Q: The target is a putative GNAT-family acetyltransferase from Micromonospora, possibly just one domain of it: MSSEEQALVAEELIDSVERGRFELYRDGELVGWLYYTHLKPNRYALRHTEVESSHQHQGVAGAMVRRVFDEIRAREGTITAICPFVVEFLSRTTTYADLIDARHPGYSDRAAAESAQAKTGG

The starting antibody Fv, numbered sequentially along each chain, is: VH: QVQLQQSGAELVRPGTSVKISCKASGYSFDGLENGWVKQRPGHGLEWIGDILAEVGEINYNEKFKGKATLTADTSSSTAYMQLSSLTSEDSAVYFCATQYGTLEYWGQGTTLTVSS VL: DIQMTQSSSSFSVSLGDRTTITCKASEDVKKNLAWFQQKPGNAPRLLISGASNLKTGVPSRFSGSGSGKDYTLSITSLQTEDVATYYCQQDGSLPETFGGGTKLEIK

Computed backbone of the complex, before any changes:
Amino acid sequence: MSSEEQALVAEELIDSVERGRFELYRDGELVGWLYYTHLKPNRYALRHTEVESSHQHQGVAGAMVRRVFDEIRAREGTITAICPFVVEFLSRTTTYADLIDARHPGYSDRAAAESAQAKTGG
Amino acid sequence: QVQLQQSGAELVRPGTSVKISCKASGYSFDGLENGWVKQRPGHGLEWIGDILAEVGEINYNEKFKGKATLTADTSSSTAYMQLSSLTSEDSAVYFCATQYGTLEYWGQGTTLTVSS
Amino acid sequence: DIQMTQSSSSFSVSLGDRTTITCKASEDVKKNLAWFQQKPGNAPRLLISGASNLKTGVPSRFSGSGSGKDYTLSITSLQTEDVATYYCQQDGSLPETFGGGTKLEIK
């Protein structure tokens, strides 16, 4: 799919509050999800990104993260970057720098975030 | 059910250091933002600082910079506060409390007595 | 630092009465305000966050209100177990700060 065709696909972000995750759908199919918790009602700790195995390497994670950031901005919220993918995404652009939580920004280095998750995952 | 268990009471001499532990159970270590509060009779409650355990990111009350050092060990779900160069002014009950924005769950408190 | 003032340090109330405890901030805290209950020998217990959000498990006779610099904790139909010291706390600006406490006693 081209970048222009992504704008034409029925892509929907759903906030699954019960599961504590944002879910990205394309043409009604769940293609990725991003787990979160709240440090406060409007402070989102973005913890773990997953992409459906059959949709990997198709830009799903990046598309999802952009939509999540746009939604948090619309809610007037902030993000704490825990997830290694989110950390890397923020390192490549200043577009969303205004969303970074001033009190607890989270990791600024992807390698640190990956190392920490390997230890807690064990 | 979230529980915070603090280390026991300490009786120490001036000029020494002490390290108070706060072990969390009943939830995933993910999201452990831990605050520390000092309480002395007649002085109410003072916020010392907080730590986001997953990152090791810390905010201190300026009054406690150089006095308190906050750390966390994610593998044991334990937060620590070290108090250094102890004086009688450091005699107090110290509480840890968990995150979720507000100090929602509290440890039982650790009484520190600094006595010559 | 934002100073939190609870003007009454203590007062006595009859069982079953309604009472209010006030808290004034030196600056607008934008409803980033919590109320805690503390009984002797125990840790503080969160009652209300975000000025008015009752914590799960706290009796509905507790309520909070206010905005800007002025906040109120209300207790309706006072019970014996409500004898405690009550603290307000702002968590909108660092350092977080507490009020001096208001001790509630039964007549």
């Amino acid at each position: 799919m081209s970048s222009e065709e992504q704008a034409l696909v029925a892509e929907e972000l759903i906030d699954s509050v019960e599961r504590g995750r944002f879910e990205l759908y394309r043409d009604g199919e769940l293609v990725g999800w991003l787990y979160y918790t709240h440090l406060k009602p409007n402070r989102y700790a973005l913890r773990h990104t997953e992409v459906e195995s059959s949709h990997q390497h198709q830009g799903v994670a990046g598309a999802m993260v952009r939509r999540v950031f746009d939604e948090i901005r619309a809610r007037e919220g902030t993000i704490t970057a825990i997830c290694p993918f989110v950390v890397e995404f923020l390192s490549r652009t200043t577009t969303y720098a205004d969303l970074i939580d001033a009190r607890h920004p989270g990791y600024s280095d992807r390698a640190a975030a990956e190392s920490a998750q390997a230890k807690t995952g064990g | 059910q979230v529980q915070l268990q603090q280390s026991g009471a300490e009786l120490v001499r001036p000029g020494t250091s002490v390290k108070i532990s706060c072990k969390a159970s009943g939830y995933s270590f993910d999201g452990l933002e831990n605050g520390w509060v000092k309480q002395r009779p007649g002085h109410g409650l003072e916020w010392i600082g907080d730590i986001l355990a997953e990152v090791g990111e810390i905010n201190y009350n300026e009054k406690f910079k150089g006095k308190a050092t906050l750390t966390a060990d994610t593998s044991s779900s334990t937060a620590y506060m070290q108090l250094s160069s102890l004086t009688s002014e450091d005699s107090a009950v110290y509480f840890c409390a968990t995150q979720y924005g507000t100090l929602e769950y509290w440890g039982q408190g650790t009484t520190l007595t600094v006595s010559s | 630092d934002i100073q939190m003032t609870q003007s009454s340090s203590s007062f006595s109330v009859s069982l079953g009465d309604r009472t209010t405890i006030t808290c004034k901030a030196s600056e607008d805290v934008k409803k980033n305000l919590a109320w805690f209950q503390q009984k002797p020998g125990n840790a503080p217990r969160l009652l209300i966050s975000g000025a008015s959000n009752l914590k799960t498990g706290v009796p509905s006779r507790f309520s909070g209100s206010g905005s800007g610099k002025d906040y109120t904790l209300s207790i309706t139909s006072l019970q014996t177990e409500d004898v405690a010291t009550y603290y307000c706390q702002q968590d909108g600006s660092l350092p977080e700060t507490f009020g001096g406490g208001t001790k509630l006693e039964i007549k």

Where does it sit?

A: It covers target strand residues including L39, K40 and R47, and a loop running from A102 to Y107. Heavy-chain CDR-H2 supplies many of the contacts, and light-chain CDR-L3 meets K40 and R103. All structures and effects on binding here are a prediction model's estimates, not measurements.

Q: The first round combines heavy-chain L32N with light-chain D91S/L94V. What happens?

A: L32, in CDR-H1, has no stable contact. In CDR-L3, D91 salt-bridges target K40 and hydrogen-bonds to R103 through its backbone, while L94 rests against R103. The modelled interaction gets stronger, and this becomes the parent sequence. N32 grazes target H38 and L39, S91 and V94 keep the R103 contacts, and the heavy-chain G31 backbone now bonds to target R47. The lost salt bridge seems dispensable, though no single swap can take the credit.

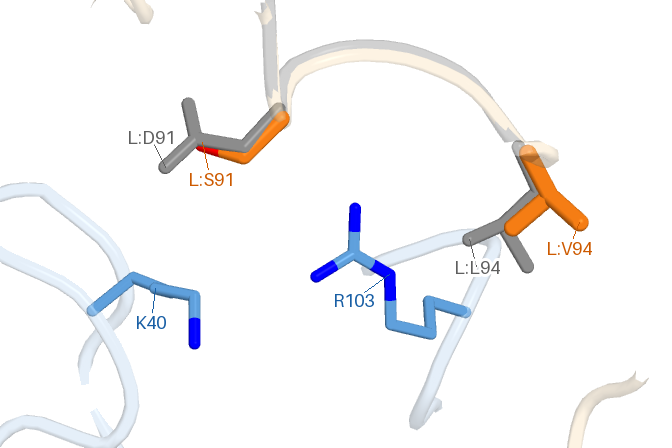
Light-chain D91S/L94V near target K40 and R103, with the old binder overlaid on the new pose, old side chains gray, new ones orange and target residues blue. In every panel, a dashed line is a polar contact in that particular model; the text goes by what most predictions agree on, which may be fewer bonds.

Q: What about heavy-chain V55I/E57Y, in CDR-H2?

A: V55 lies against target G106 and Y107. E57 lies along H104 to G106, hydrogen-bonding to H104 and the G106 backbone. The variant is much less likely to bind, by the model, and is dropped. No reliable pose emerges; the larger side chains may fit this loop poorly.

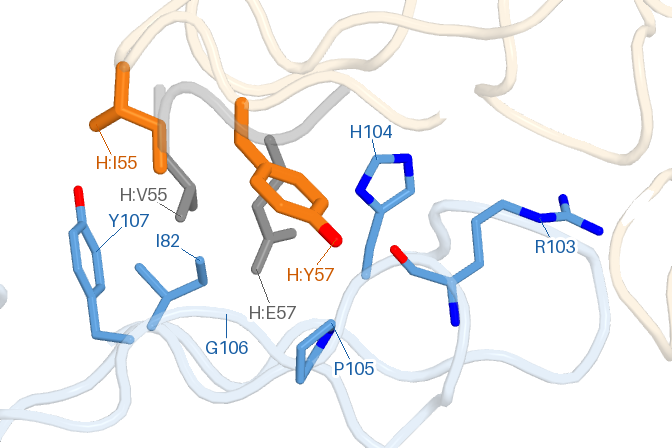
Heavy-chain V55I/E57Y overlaid on the earlier pose, beside target R103 to Y107.

Q: And heavy-chain Q99T with light-chain P95I?

A: Q99, in CDR-H3, leans on target K40, while P95, in CDR-L3, makes no lasting contact. The pair is expected to enhance affinity and joins the parent sequence. T99 touches target L39 and K40 and hydrogen-bonds to K40, I95 brushes R103, and light-chain V94 moves from R103 to A102. Threonine's methyl and hydroxyl plausibly suit neighbouring greasy and charged residues, but either swap could contribute.

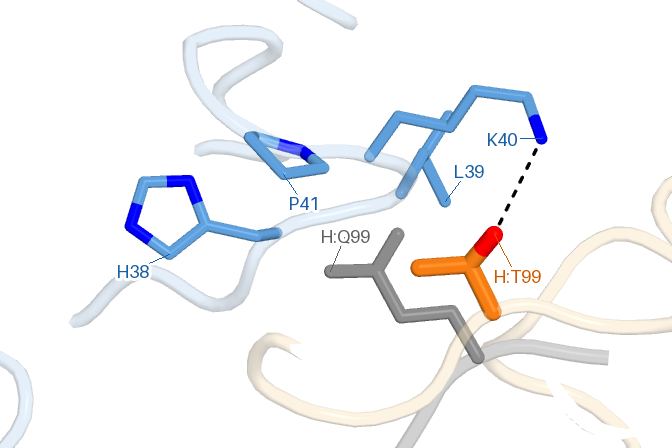
Heavy-chain Q99T beside target H38, L39, K40 and P41.

Q: How does heavy-chain E54A/V55I/E57Y fare?

A: E54, in CDR-H2, salt-bridges target R47, touches I82 and bonds to Y107 through its backbone. V55 covers G106 and Y107, and E57 bonds to H104. This is a far poorer predicted binder, so the parent sequence stays. Again there is no trustworthy pose, and removing E54's acid does not rescue the other two swaps.

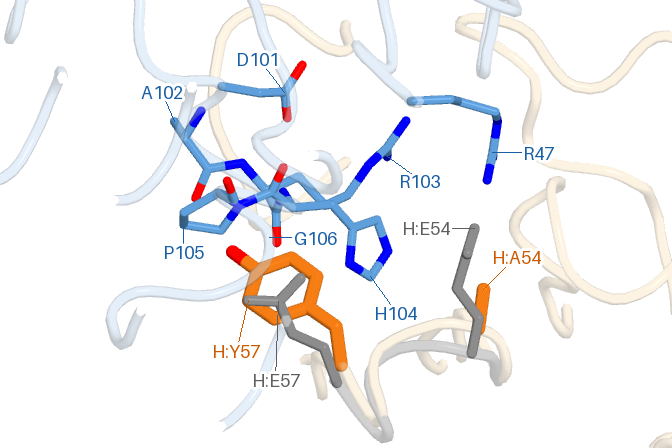
Heavy-chain E54A/E57Y overlaid on the earlier pose, near target R47 and D101 to G106.

Q: What comes of heavy-chain G31K/L52I with light-chain E96I?

A: The G31 backbone, in CDR-H1, bonds to target R47. L52, in CDR-H2, sits against L39 and H104, and E96, in CDR-L3, salt-bridges K40 and R103. The modelled interaction gets weaker, and the set is discarded. The binder shifts: K31 turns to target H38, L39 and K40, I52 adds R43, and I96 only rests on R103. Losing E96's salt bridges and the one from heavy-chain E54 to R47 probably hurts.

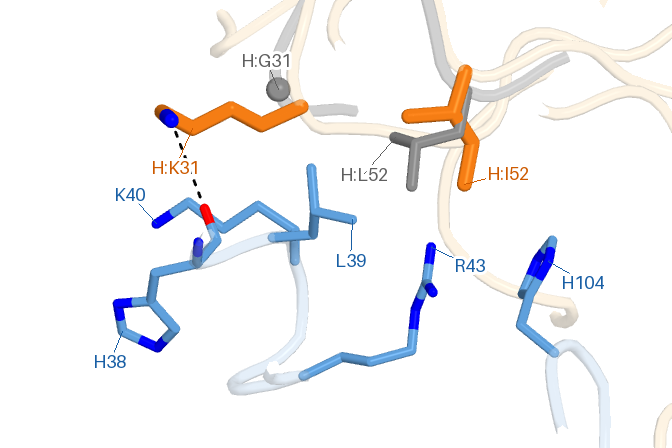
Heavy-chain G31K/L52I near target L39, K40 and H104, with the old binder overlaid on the new pose.

Q: And heavy-chain G31K/L52I alone?

A: These again replace the glycine bonded to target R47 and the leucine on L39 and H104. The result is expected to be a much weaker binder and is set aside. It finds no dependable pose despite keeping light-chain E96, so that acid's loss cannot be the whole story of the previous round.

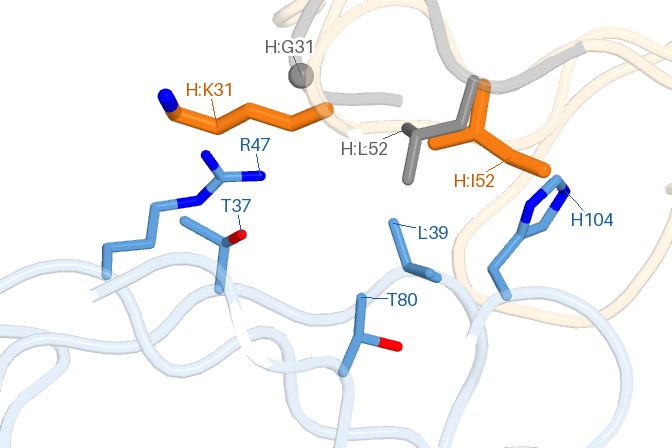
Heavy-chain G31K/L52I overlaid on the earlier pose, near target L39, R47 and H104.

Q: What does heavy-chain G31K/G101D do?

A: G31 has its backbone bond to target R47, and G101, in CDR-H3, has no regular partner. By the model, this design is more likely to bind, and it becomes the parent sequence. K31 keeps the bond and lies along R47 despite their like charges. D101 makes no steady contact, but neighbouring heavy-chain T102 now meets target H38. Added packing may explain the gain. Lysine is tolerated here, which casts suspicion on L52I in the previous two rounds.

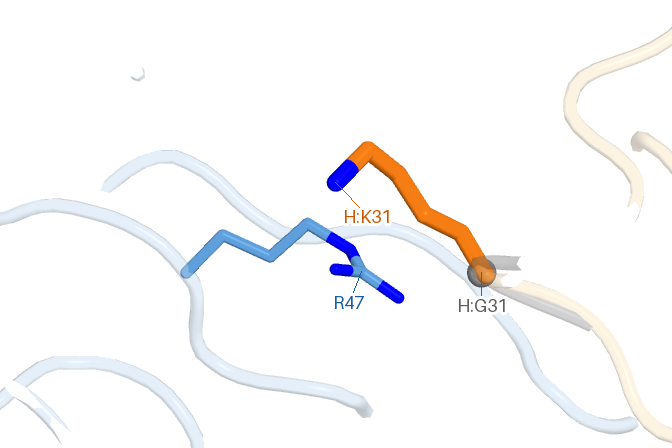
Heavy-chain G31K beside target R47.

Q: Next is heavy-chain V55Y with light-chain S49I.

A: V55 rests on target G106 and Y107, and framework S49 skims P41. These swaps are expected to reduce affinity sharply and are not kept. Y55 adds target I82 and a bond to the G106 backbone, and I49 settles on P41. However, heavy-chain D50 loses packing with R103 and H104, and E54 its bond to Y107. The added bulk may unseat CDR-H2.

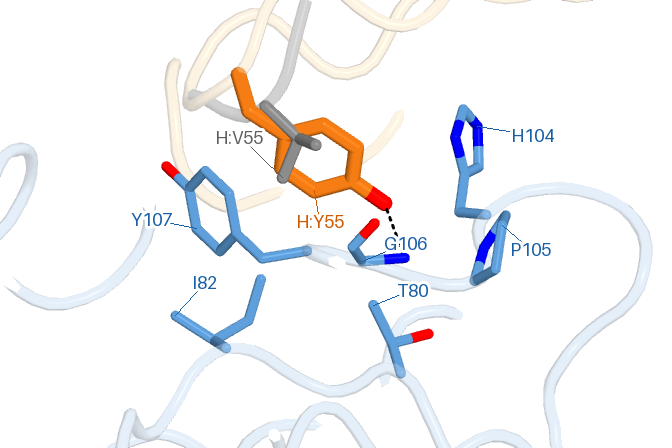
Heavy-chain V55Y beside target I82 and H104 to Y107.

Q: How about heavy-chain S28D/N32T/E57Y?

A: In CDR-H1, S28 has no stable contact and N32 grazes target H38 and L39. E57 bonds to H104 and the G106 backbone. The modelled interaction gets much weaker, leaving the parent sequence unchanged. D28 finds no partner and T32 just brushes L39. Y57 keeps the G106 bond but trades H104 for I82 and Y107, and heavy-chain K31 leaves R47 as the pose shifts. The ring may be drawing the binder out of position.

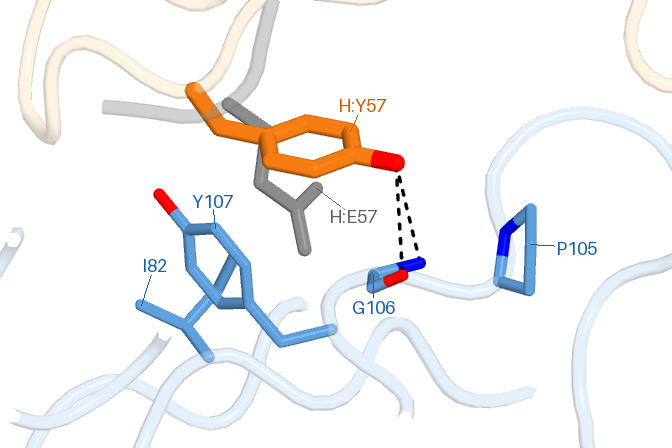
Heavy-chain E57Y near target I82, G106 and Y107, with the old binder overlaid on the new pose.

Q: What happens with heavy-chain E33Q/T99I?

A: E33, in CDR-H1, salt-bridges target R43 and R103 and touches L39 and H104. T99 touches L39 and hydrogen-bonds to K40. The variant is a far poorer predicted binder and is dropped. Q33 retains only L39, and I99 only packing against K40. Removing both a charge and a hydroxyl likely leaves this basic patch short of polar partners.

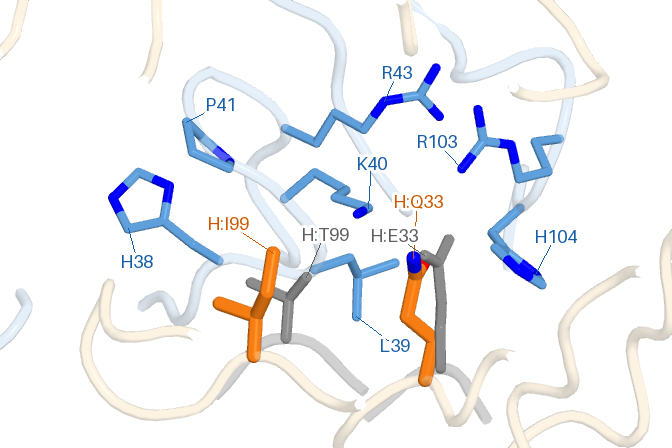
Heavy-chain E33Q/T99I among target L39, K40, R43, R103 and H104.

Q: And heavy-chain N32Q/I51L?

A: N32 lightly touches target H38 and L39, as I51, in CDR-H2, does H104. The model makes binding much less likely, so neither is kept. Q32 skims T37 and L39, and L51 has no lasting contact. Their heavy-chain neighbours lose packing, E33 with L39 and D50 with H104. That hints at altered loop shape, but the contacts hardly explain so large a drop.

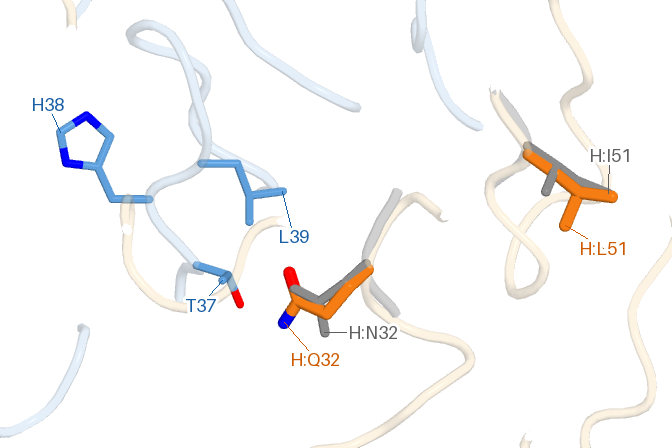
Heavy-chain N32Q/I51L near target T37, H38 and L39.

Q: What of heavy-chain N32R/T102S with light-chain S49G?

A: N32 grazes target H38 and L39, T102 in CDR-H3 rests on H38, and S49 skims P41. This is expected to be a weaker binder, and the parent sequence stands. R32 reaches T37 and bonds to the H38 backbone, but S102 and G49 lose touch with the target. The lost packing may outweigh the new bond.

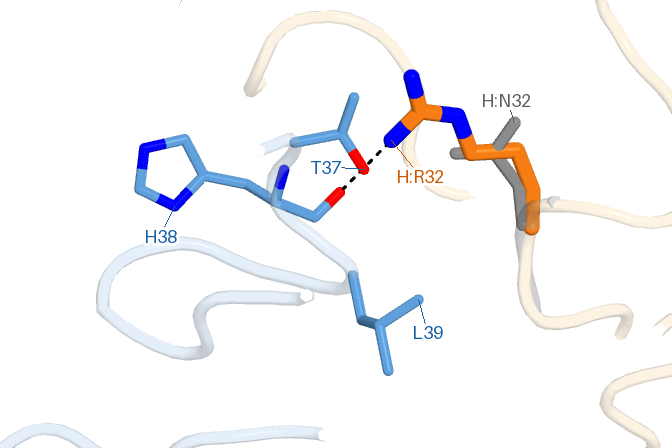
Heavy-chain N32R beside target T37, H38 and L39.

Q: How does heavy-chain L52I/E57Y turn out?

A: Both old residues meet target H104, with L52 also on L39 and E57 bonded to the G106 backbone. Predicted affinity falls steeply, and the pair is discarded. I52 keeps only L39, Y57 moves onto I82, G106 and Y107, and the shifted pose takes heavy-chain K31 off R47. Neither new residue holds H104, a likely cause.

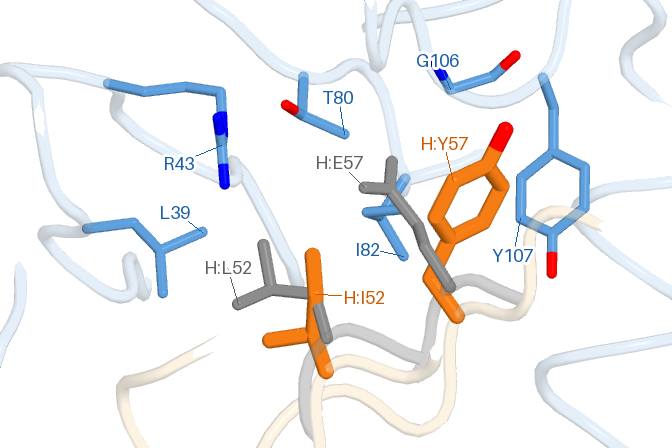
Heavy-chain L52I/E57Y near target L39, I82, G106 and Y107, with the old binder overlaid on the new pose.

Q: And heavy-chain E54A/E57Y/T99D?

A: E54 pairs with target R47 and bonds to Y107, E57 bonds to H104 and G106, and T99 holds L39 and K40. The modelled interaction weakens greatly, so the parent sequence stays. In a shifted pose, A54 just brushes T37, D99 salt-bridges R103, and Y57 touches I82, H104, G106 and Y107 without bonding to H104. The new salt bridge apparently cannot offset what is lost, including the grip of heavy-chain E54 and K31 on R47.

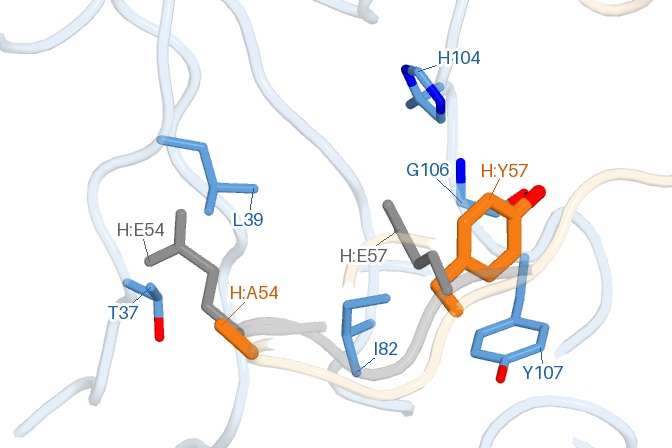
Heavy-chain E54A/E57Y near target T37, I82, H104 and Y107, with the old binder overlaid on the new pose.

Q: What does heavy-chain L52T/E57Y give?

A: L52 spans target L39 and H104, while E57 bonds to H104 and G106. The outcome is a much poorer predicted binder, which is not carried forward. No credible pose appears. Threonine may be too short to fill leucine's place, though E57Y is also a suspect.

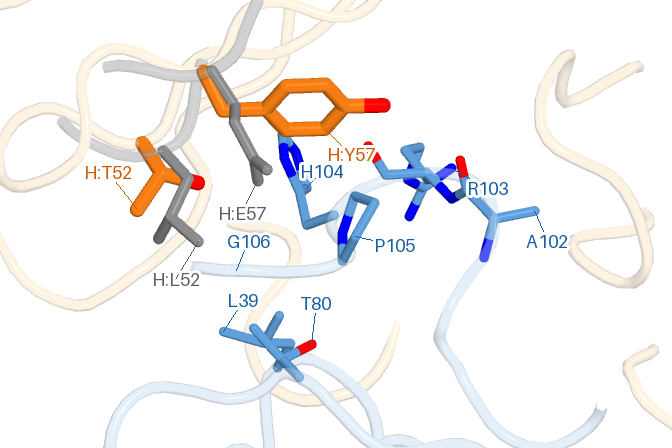
Heavy-chain L52T/E57Y overlaid on the earlier pose, near target L39 and A102 to G106.

Q: How about heavy-chain L52S with light-chain V94Q?

A: L52 sits on target L39 and H104, and V94 on A102. The swaps are expected to reduce affinity greatly and are dropped. There is no reliable pose to inspect, but both put polar groups where hydrocarbon packing seems preferred.

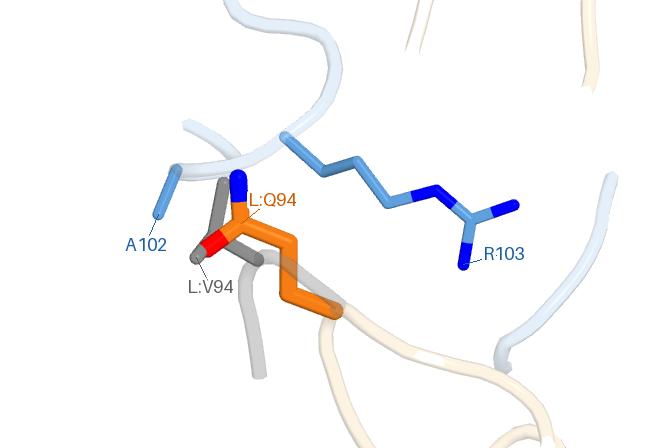
Light-chain V94Q beside target A102 and R103.

Q: And heavy-chain V55I with light-chain E96I?

A: V55 covers target G106 and Y107, and E96 salt-bridges K40 and R103. This variant is less likely to bind, by the model, and is not kept. The pose shifts, putting I55 on L39 and taking heavy-chain K31 off R47, while I96 merely leans on R103. The earlier E96I variant also shifts, suggesting this acid helps position the binder.

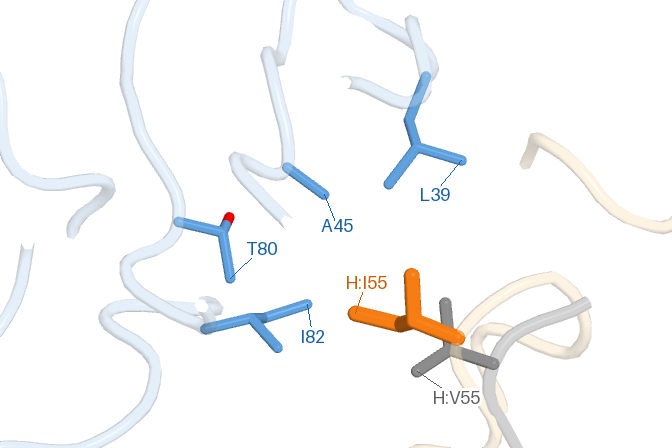
Heavy-chain V55I near target L39, A45, T80 and I82, with the old binder overlaid on the new pose.

Q: Which design is best overall?

A: The one from round seven, carrying heavy-chain G31K/L32N/Q99T/G101D and light-chain D91S/L94V/P95I. It has a confidently modelled interface and is expected to be a much stronger binder than the start: VH: QVQLQQSGAELVRPGTSVKISCKASGYSFDKNENGWVKQRPGHGLEWIGDILAEVGEINYNEKFKGKATLTADTSSSTAYMQLSSLTSEDSAVYFCATTYDTLEYWGQGTTLTVSS VL: DIQMTQSSSSFSVSLGDRTTITCKASEDVKKNLAWFQQKPGNAPRLLISGASNLKTGVPSRFSGSGSGKDYTLSITSLQTEDVATYYCQQSGSVIETFGGGTKLEIK

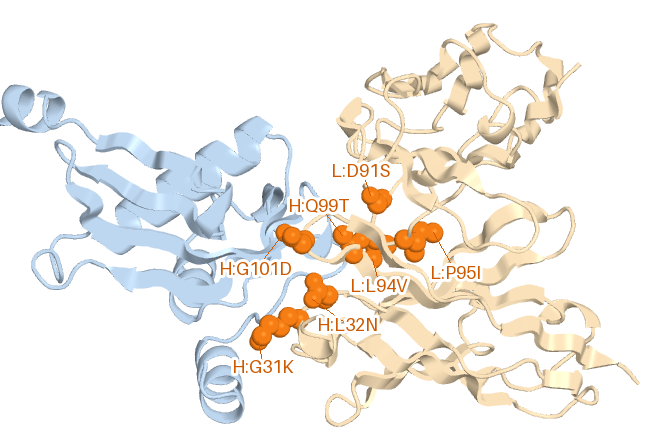
The final complex, with the target pale blue, the binder pale orange and side chains that differ from the start as orange spheres.

Q: What does this target want from a binder?

A: The predictions favor acids facing its basic residues. Heavy-chain E33 pairs with target R43 and R103, D50 with R103, E54 with R47 and E104 with K40, while light-chain E96 bridges K40 and R103. Heavy-chain D50 and E57 also hydrogen-bond to target H104.

Around these, they favor modestly sized packing groups: heavy-chain leucine at 52 against target L39 and H104, valine at 55 against G106 and Y107, and threonine at 99 for L39 and K40. Heavy-chain K31 on target R47, heavy-chain T102 on H38 and light-chain V94 on A102 round out the interface.

They disfavor tyrosine at heavy-chain 57, larger residues at 55, isoleucine or small polar residues at 52, and neutralizing heavy-chain E33, E54 or light-chain E96. Every swap comes with others, so these patterns are inferences, but extra contacts repeatedly fail to pay when the hold on target H104 or R47 loosens.